Interviewer: This site on small ribosomal subunit protein bS6 mixes oily and aromatic side chains with charged ones, so a binder must fit the surface while compensating any charges it strips of water.

The target sequence is: MRSYQSVLIVKSDLDEAQVDRVLEKITEFLSKNNGSILKAEKWGKKRLAYRINKSRFGYYLNVYHTCESLKVPALEAAYKLYDLILKFLVIRLTDKQLELAMEHEYEVEAEEKKRSHVR

The starting minibinder, of 64 residues, is: GRREMLEKRYVKLKKEMDKDPAFSDMFRDLFKRIIKKYGPGLSDEEAEAFFKSMEEAAEKELAQ

Predicted structure:
Amino acid sequence: MRSYQSVLIVKSDLDEAQVDRVLEKITEFLSKNNGSILKAEKWGKKRLAYRINKSRFGYYLNVYHTCESLKVPALEAAYKLYDLILKFLVIRLTDKQLELAMEHEYEVEAEEKKRSHVR
Amino acid sequence: GRREMLEKRYVKLKKEMDKDPAFSDMFRDLFKRIIKKYGPGLSDEEAEAFFKSMEEAAEKELAQ
């Protein structure tokens, strides 16, 4: 069992409900490969460096998750077959790298609530 | 410490994301946000300077 970051580019013309459905599907792919989502971030619509399926835009998803290392090729195959995912990148993280990535998002959120409360 | 962990994460992400321009262009924006959110209260100028120094170090390491 290892920690990973999946950066996915999905079709940019999806509404919010469709993006949520993509995340549900990714959760399903992970479950079938003995993994689970730790955090999913919607990075939003971005201009692509080159056209993918005639589009100059993609919607970027960032997912921190677990997965058995031997199952990563199967996870990548599932991503490839899902037509809403245009491109993906699966990056192995050490536990410390994952911890650092997760730590600061919680700190920023807590700090925002503190400032709001003080006012 | 934390700065060293950010540098190691940067090199690893850059190595993987430079394999495809669709990810490498996004990588700079992503990591600048990571530095500003996860760094020790750096100003925008300090964060940019830190990012540039990590970029130079990563380019040297990957060129070897």

Designer: Every structure and outcome here is a computed prediction, untested by experiment. Each trial makes replacements in the best binder so far, the incumbent, and is compared with it. The starting design has no reliable placement on the target.

Interviewer: What happens with Arg9Gln/Pro21Asp?

Designer: Arg9 sits in the binder's first helix and Pro21 in its second, neither with a known target partner. The pair is predicted to weaken binding and is dropped. The placement stays uncertain, so no contacts explain the loss.

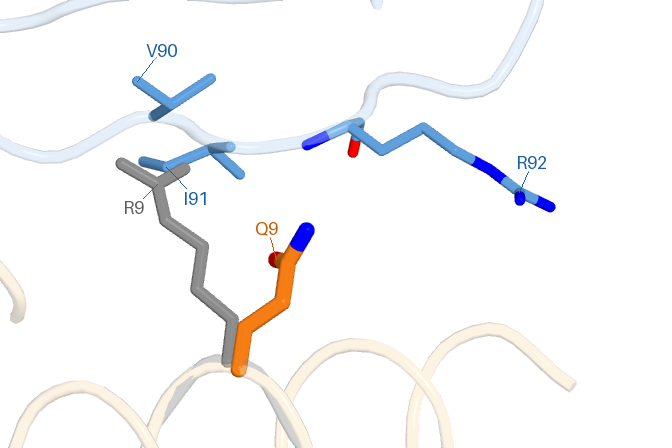
Arg9Gln is overlaid near target Val90, Ile91 and Arg92, with the old side chain gray, the new one orange and target residues blue. The close-ups each come from a single predicted structure, whose polar contacts are dashed; only those that persist from model to model count as bonds in the text.

Interviewer: And Arg2Trp/Met17Val/Asp20Glu?

Designer: Arg2 and Met17 belong to the binder's first helix and Asp20 to the following loop, all without defined contacts. This variant comes out behind the start in the prediction, and it still finds no settled position.

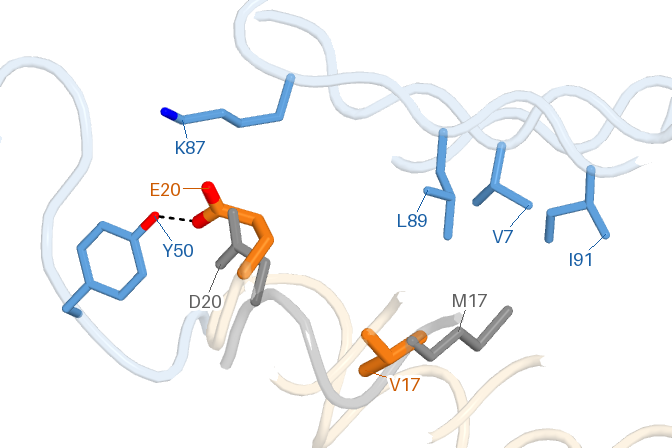
Asp20Glu and Met17Val appear with target Val7, Tyr50, Lys87, Leu89 and Ile91.

Interviewer: What about Arg2Asn/Phe23Leu?

Designer: This removes a charge from the first helix and an aromatic ring from the second, where partners cannot yet be assigned. It is predicted to bind more weakly than the start, with no dependable structure to show why.

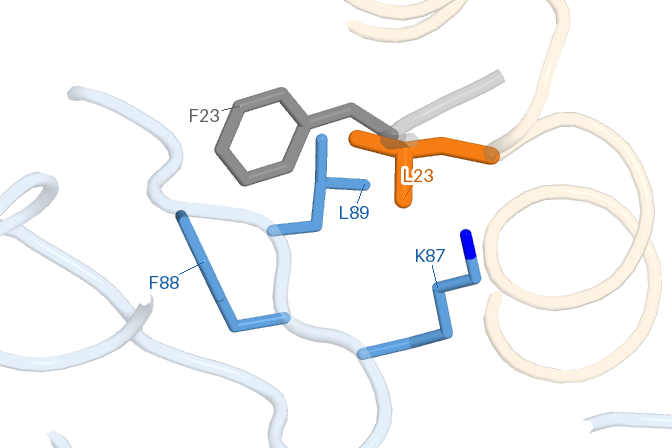
Phe23Leu is overlaid beside target Lys87, Phe88 and Leu89.

Interviewer: How does Phe23Lys fare on its own?

Designer: The same ring, its contacts unknown, gives way to a flexible, positive side chain. Predicted binding weakens and the placement remains unresolved. Both variants lacking Phe23 fall behind, which may mean the ring is useful.

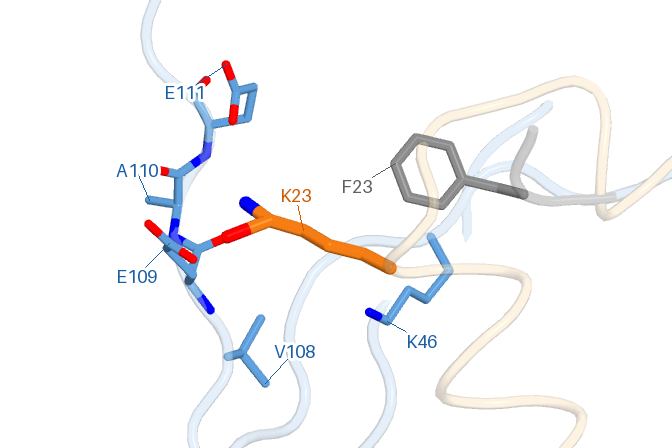
Phe23Lys is overlaid near target Lys46, Val108, Glu109, Ala110 and Glu111.

Interviewer: What comes of Leu6Glu/Met17Phe/Arg33Lys?

Designer: Binder Leu6 and Met17 lie in the first helix and Arg33 in the second, again without established partners. The combination comes out behind in the prediction, so the start remains the incumbent. Its position is too uncertain to suggest a cause.

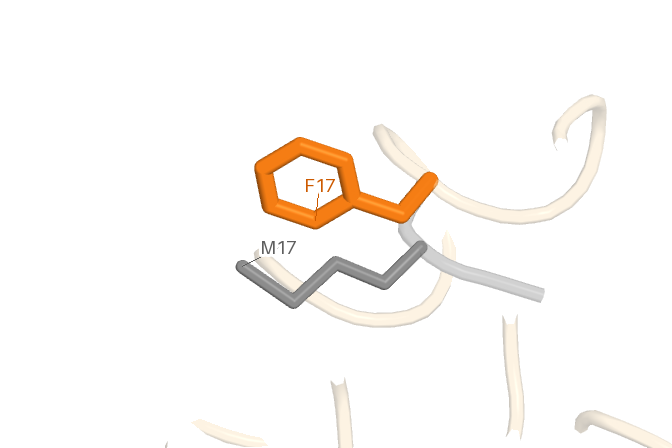
Met17Phe is shown in an overlay, with no target residue near enough to draw.

Interviewer: And Met26Phe/Tyr38Ile?

Designer: Both sit in the second helix, with no assignable contacts beforehand. The variant is predicted to bind more tightly and becomes the incumbent. It now has a defined position, with Phe26 against target Trp43, Lys46 and Tyr60, and Ile38 just grazing target His104. A rigid ring plausibly suits that aromatic patch better than flexible methionine, though neither replacement is tested alone.

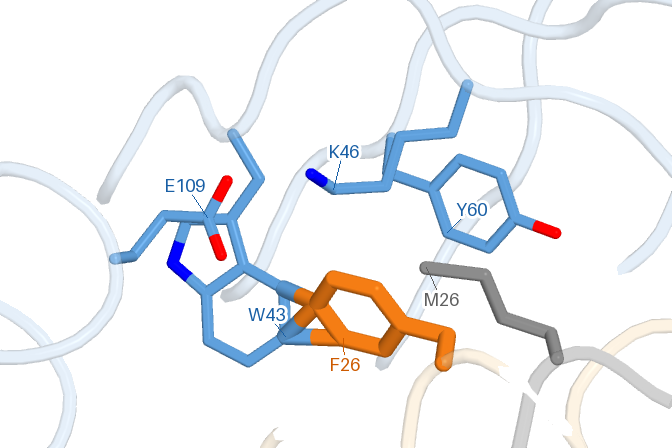
Met26Phe appears with target Trp43, Lys46, Tyr60 and Glu109.

Interviewer: What does Phe26Trp do?

Designer: It enlarges the ring that rests on target Trp43, Lys46 and Tyr60. This is predicted to weaken binding sharply, so Phe26 stays. The binder loses its defined position, suggesting that aromatic character is not enough and that tryptophan's size or shape fits poorly.

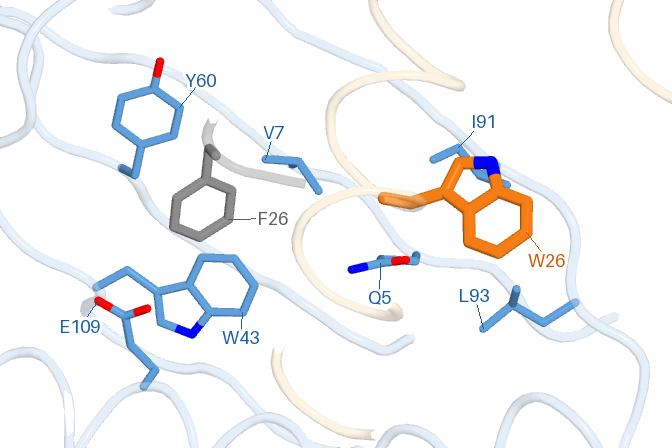
Phe26Trp is overlaid among target residues including Val7, Trp43, Tyr60 and Ile91.

Interviewer: How about Arg2Tyr/Phe23Ala?

Designer: In the incumbent, Arg2 touches target Leu100, forms a salt bridge with Glu103 and hydrogen bonds to His104. Binder Phe23 nestles among target Val7, Ile9, Lys87, Phe88 and Leu89. The variant comes out far behind in the prediction and cannot be placed reliably. Alanine probably leaves that largely oily patch uncovered, but losing the arginine could also matter.

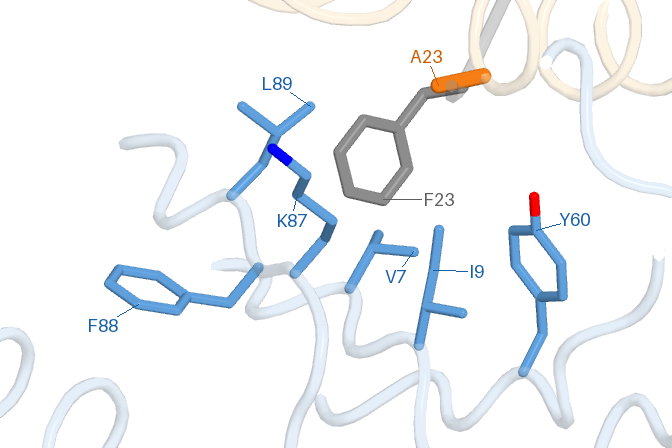
Phe23Ala is overlaid among target Val7, Ile9, Tyr60, Lys87, Phe88 and Leu89.

Interviewer: What happens with Ala22Ile?

Designer: Ala22, early in the binder's second helix, touches target Tyr50 and makes a backbone hydrogen bond to Tyr60. The replacement is predicted to strengthen binding greatly and is carried forward. Isoleucine keeps both interactions and also reaches target Ile9, Leu48 and Ile52, while binder Asp20 settles against Tyr50. The branched hydrocarbon likely fills nonpolar space that alanine leaves empty.

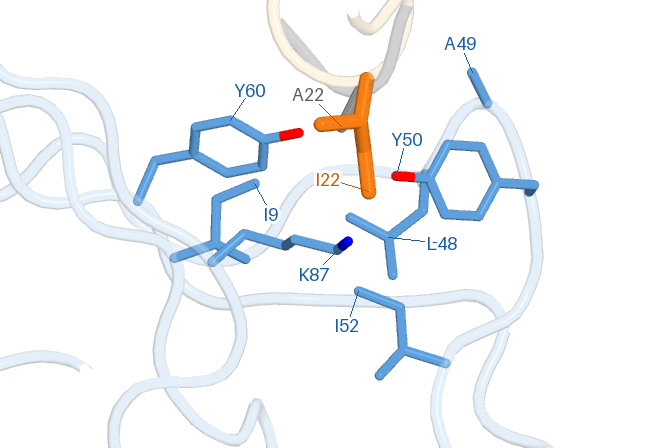
Ala22Ile appears among target residues including Ile9, Leu48, Tyr50, Ile52 and Tyr60.

Interviewer: And Lys37Arg?

Designer: Lys37, late in the binder's second helix, only brushes target His104. The variant is predicted to bind more weakly and is set aside. Arginine lies more fully against His104 but approaches the positive target Lys39, and binder Arg2 loses its salt bridge to target Glu103. Either cost might outweigh the added contact in this setting.

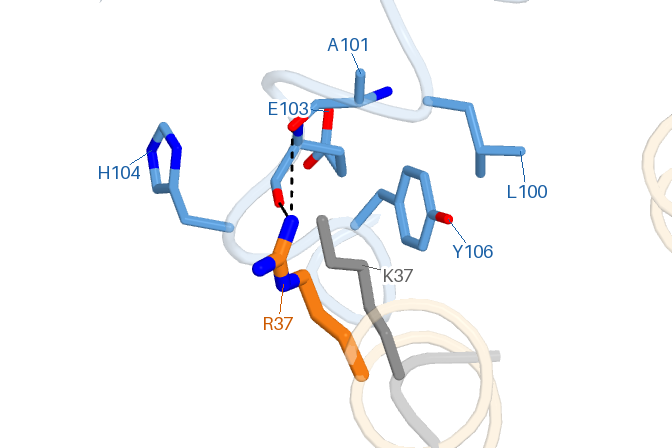
Lys37Arg appears with target Leu100, Ala101, Glu103, His104 and Tyr106.

Interviewer: What does Arg9Tyr change?

Designer: From the binder's first helix, Arg9 hydrogen bonds to target Gln5 and leans on Leu93 and Gln97. Predicted binding is essentially unchanged, so the incumbent stands. Tyrosine keeps those partners and adds target Ala101. Binder Lys12 gains a hydrogen bond to target Gln97, while binder Leu13 loses touch with target Ile91. The gains and losses may simply cancel.

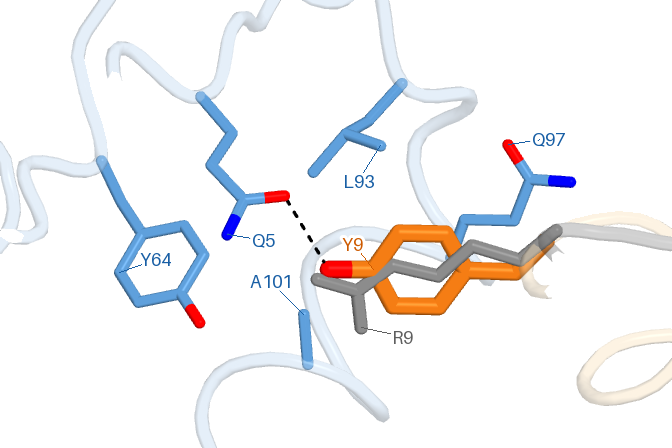
Arg9Tyr appears with target Gln5, Tyr64, Leu93, Gln97 and Ala101.

Interviewer: How does Ile22Tyr/Lys37Leu fare?

Designer: Binder Ile22 contacts target Ile9, Leu48, Tyr50 and Ile52 and holds the backbone bond to Tyr60, while Lys37 skims target His104. The prediction puts this pair far behind, with no trustworthy placement. Tyrosine may be too long or polar for the space isoleucine fills, although the leucine's share is unknown.

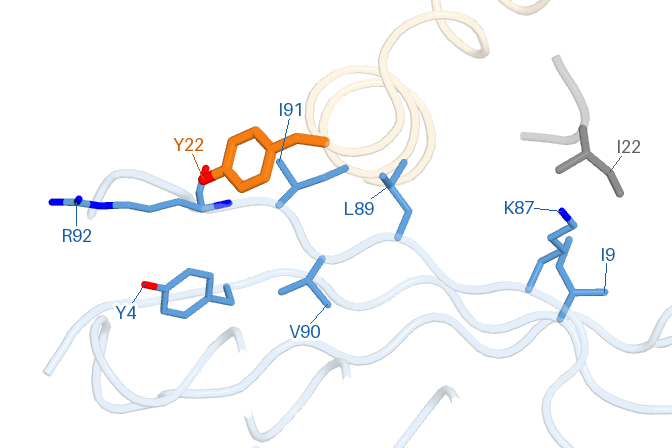
Ile22Tyr is overlaid near target residues including Tyr4, Ile9, Lys87 and Leu89.

Interviewer: What about Ile22Thr/Phe26Arg?

Designer: Ile22 has those same partners, and the incumbent's Phe26 now lies against target Val7, Trp43, Tyr60 and Asn62. Binding is predicted to be much weaker, and the placement becomes uncertain. Putting a hydroxyl and a charge at two hydrophobic positions probably makes burial costly, but their effects cannot be separated.

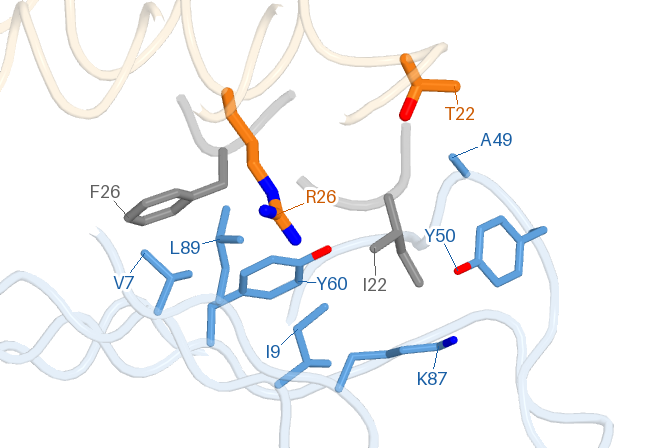
Ile22Thr and Phe26Arg are overlaid near target residues including Val7, Ile9, Tyr50 and Tyr60.

Interviewer: And Arg9Lys/Lys12Glu/Asp29Phe?

Designer: In the binder's first helix, Arg9 meets target Gln5, Leu93 and Gln97, and Lys12 hydrogen bonds to the backbone of target Arg92. In its second, Asp29 forms a salt bridge with target Lys46. The set is predicted to weaken binding greatly and is discarded.

Neither Lys9 nor Glu12 holds a lasting contact, and Phe29 touches Lys46 without pairing its charge. The binder shifts, bringing its Phe26, Ile38 and Leu42 against target Leu89, Ala101 and Gln97, respectively. Its Arg2 loses the bridge to target Glu103, and its Met5 leaves target Lys96 and Gln97. The lost polar links may have helped keep the helices aligned on the site.

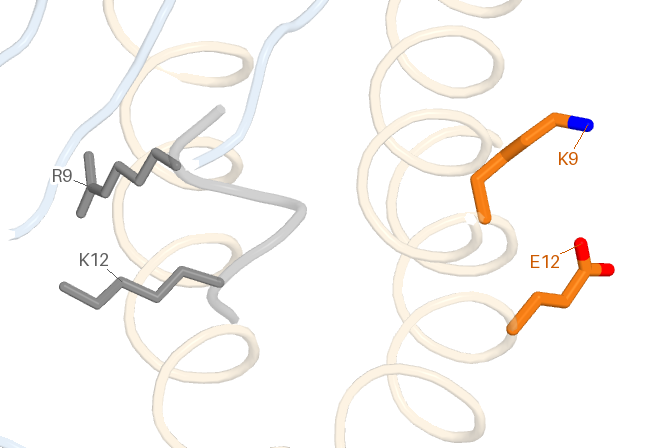
Arg9Lys and Lys12Glu are shown in an overlay, with no target residue near enough to draw.

Interviewer: What comes of Lys8Val/Leu13Gly/Ile34His?

Designer: In the binder's first helix, Lys8 has no consistent partner and Leu13 touches target Ile91. In its second, Ile34 lightly meets target Leu100. The variant comes out far behind in the prediction and has no settled position. Those modest contacts hardly explain so large a loss. Glycine and valine may destabilize the helix, or histidine may suit its surroundings poorly.

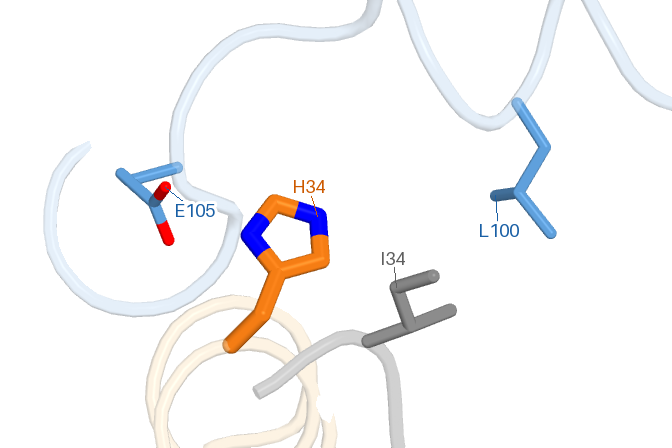
Ile34His is overlaid near target Leu100 and Glu105.

Interviewer: What happens with Arg9Tyr/Asp29Glu/Lys37Arg?

Designer: Beforehand, binder Arg9 meets target Gln5, Leu93 and Gln97, Asp29 pairs with target Lys46, and Lys37 grazes target His104. The combination is predicted to bind more tightly and becomes the incumbent.

Tyr9 again keeps its partners and adds target Ala101. Glu29 retains the salt bridge and reaches target Trp43. Arg37 rests on His104 and hydrogen bonds to the backbone of target Leu100 and Ala101, though it is still near Lys39. Elsewhere, binder Lys12 bonds to target Gln97, Ile34 meets target Ala101, Glu16 takes over from Leu13 on target Ile91, and Phe23 leaves target Lys87.

Alone, Arg9Tyr is neutral and Lys37Arg unfavorable in the predictions. The gain could come from glutamate's longer reach or from the replacements cooperating, since Asp29Glu is not isolated.

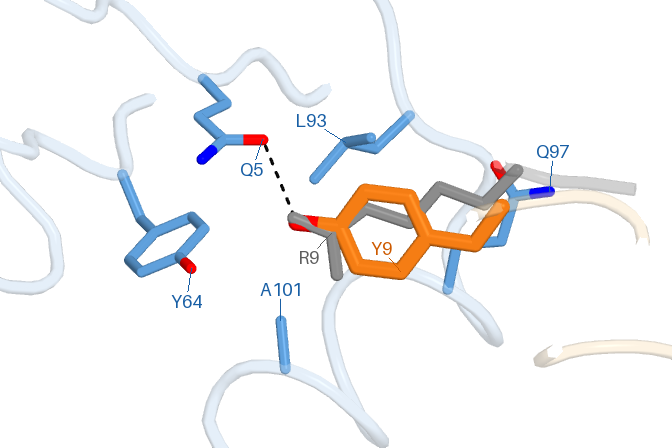
Arg9Tyr is shown beside target Gln5, Tyr64, Leu93, Gln97 and Ala101.

Interviewer: And Met5Ala?

Designer: Met5, in the binder's first helix, lies along target Lys96, Gln97 and Leu100. The two designs come out about level in the prediction, and methionine stays. Alanine still touches Lys96 and makes a backbone hydrogen bond to Gln97, while binder Glu16 loses target Ile91. The long side chain therefore seems dispensable.

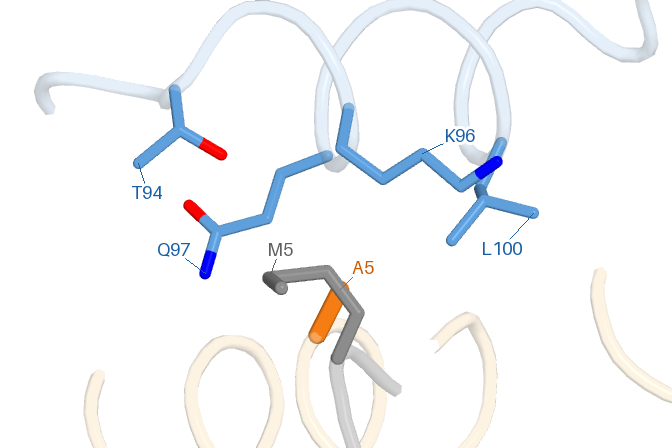
Met5Ala appears with target Thr94, Lys96, Gln97 and Leu100.

Interviewer: Which design is best overall?

Designer: The one carrying Arg9Tyr/Ala22Ile/Met26Phe/Asp29Glu/Lys37Arg/Tyr38Ile. It is predicted to bind far more tightly than the start, with a confidently modelled interface.

Its sequence is: GRREMLEKYYVKLKKEMDKDPIFSDFFRELFKRIIKRIGPGLSDEEAEAFFKSMEEAAEKELAQ

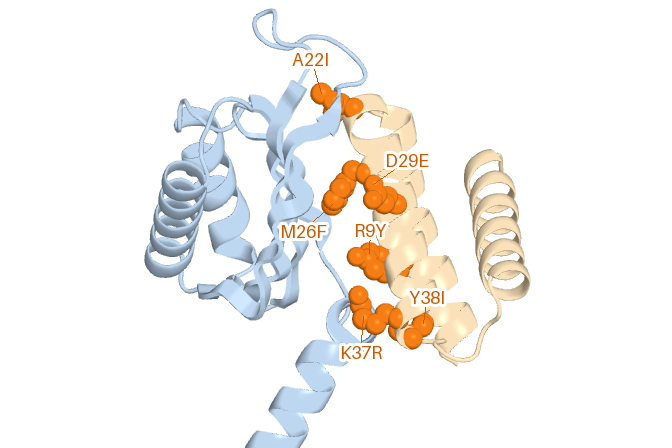
The whole final complex shows the target in pale blue and the binder in pale orange, with side chains that differ from the start as orange spheres.

Interviewer: So what does this target want from a binder?

Designer: The predictions favor a closely fitted hydrophobic face on the binder's second helix. Isoleucine at 22, the clearest single gain, fills the space by target Ile9, Leu48, Tyr50 and Ile52. Phenylalanine at 26 meets target Trp43 and Tyr60, and another at 23 covers target Val7, Ile9, Phe88 and Leu89. Binder Phe27 and Leu30 extend that face, though neither is varied.

Around it, they favor matched polar partners: an acid at 29 for target Lys46, arginine at 2 for target Glu103, lysine at 12 for the backbone of target Arg92, and tyrosine or arginine at 9 for target Gln5. Arginine at 37 is favored only alongside Tyr9 and Glu29, while position 5 tolerates alanine.

They argue most directly against tryptophan at 26. With less certainty, because the evidence comes mostly from combined replacements, they also disfavor polar side chains at 22, a charge at 26, losing the ring at 23, glycine within the first helix, and stripping the polar links from the rim.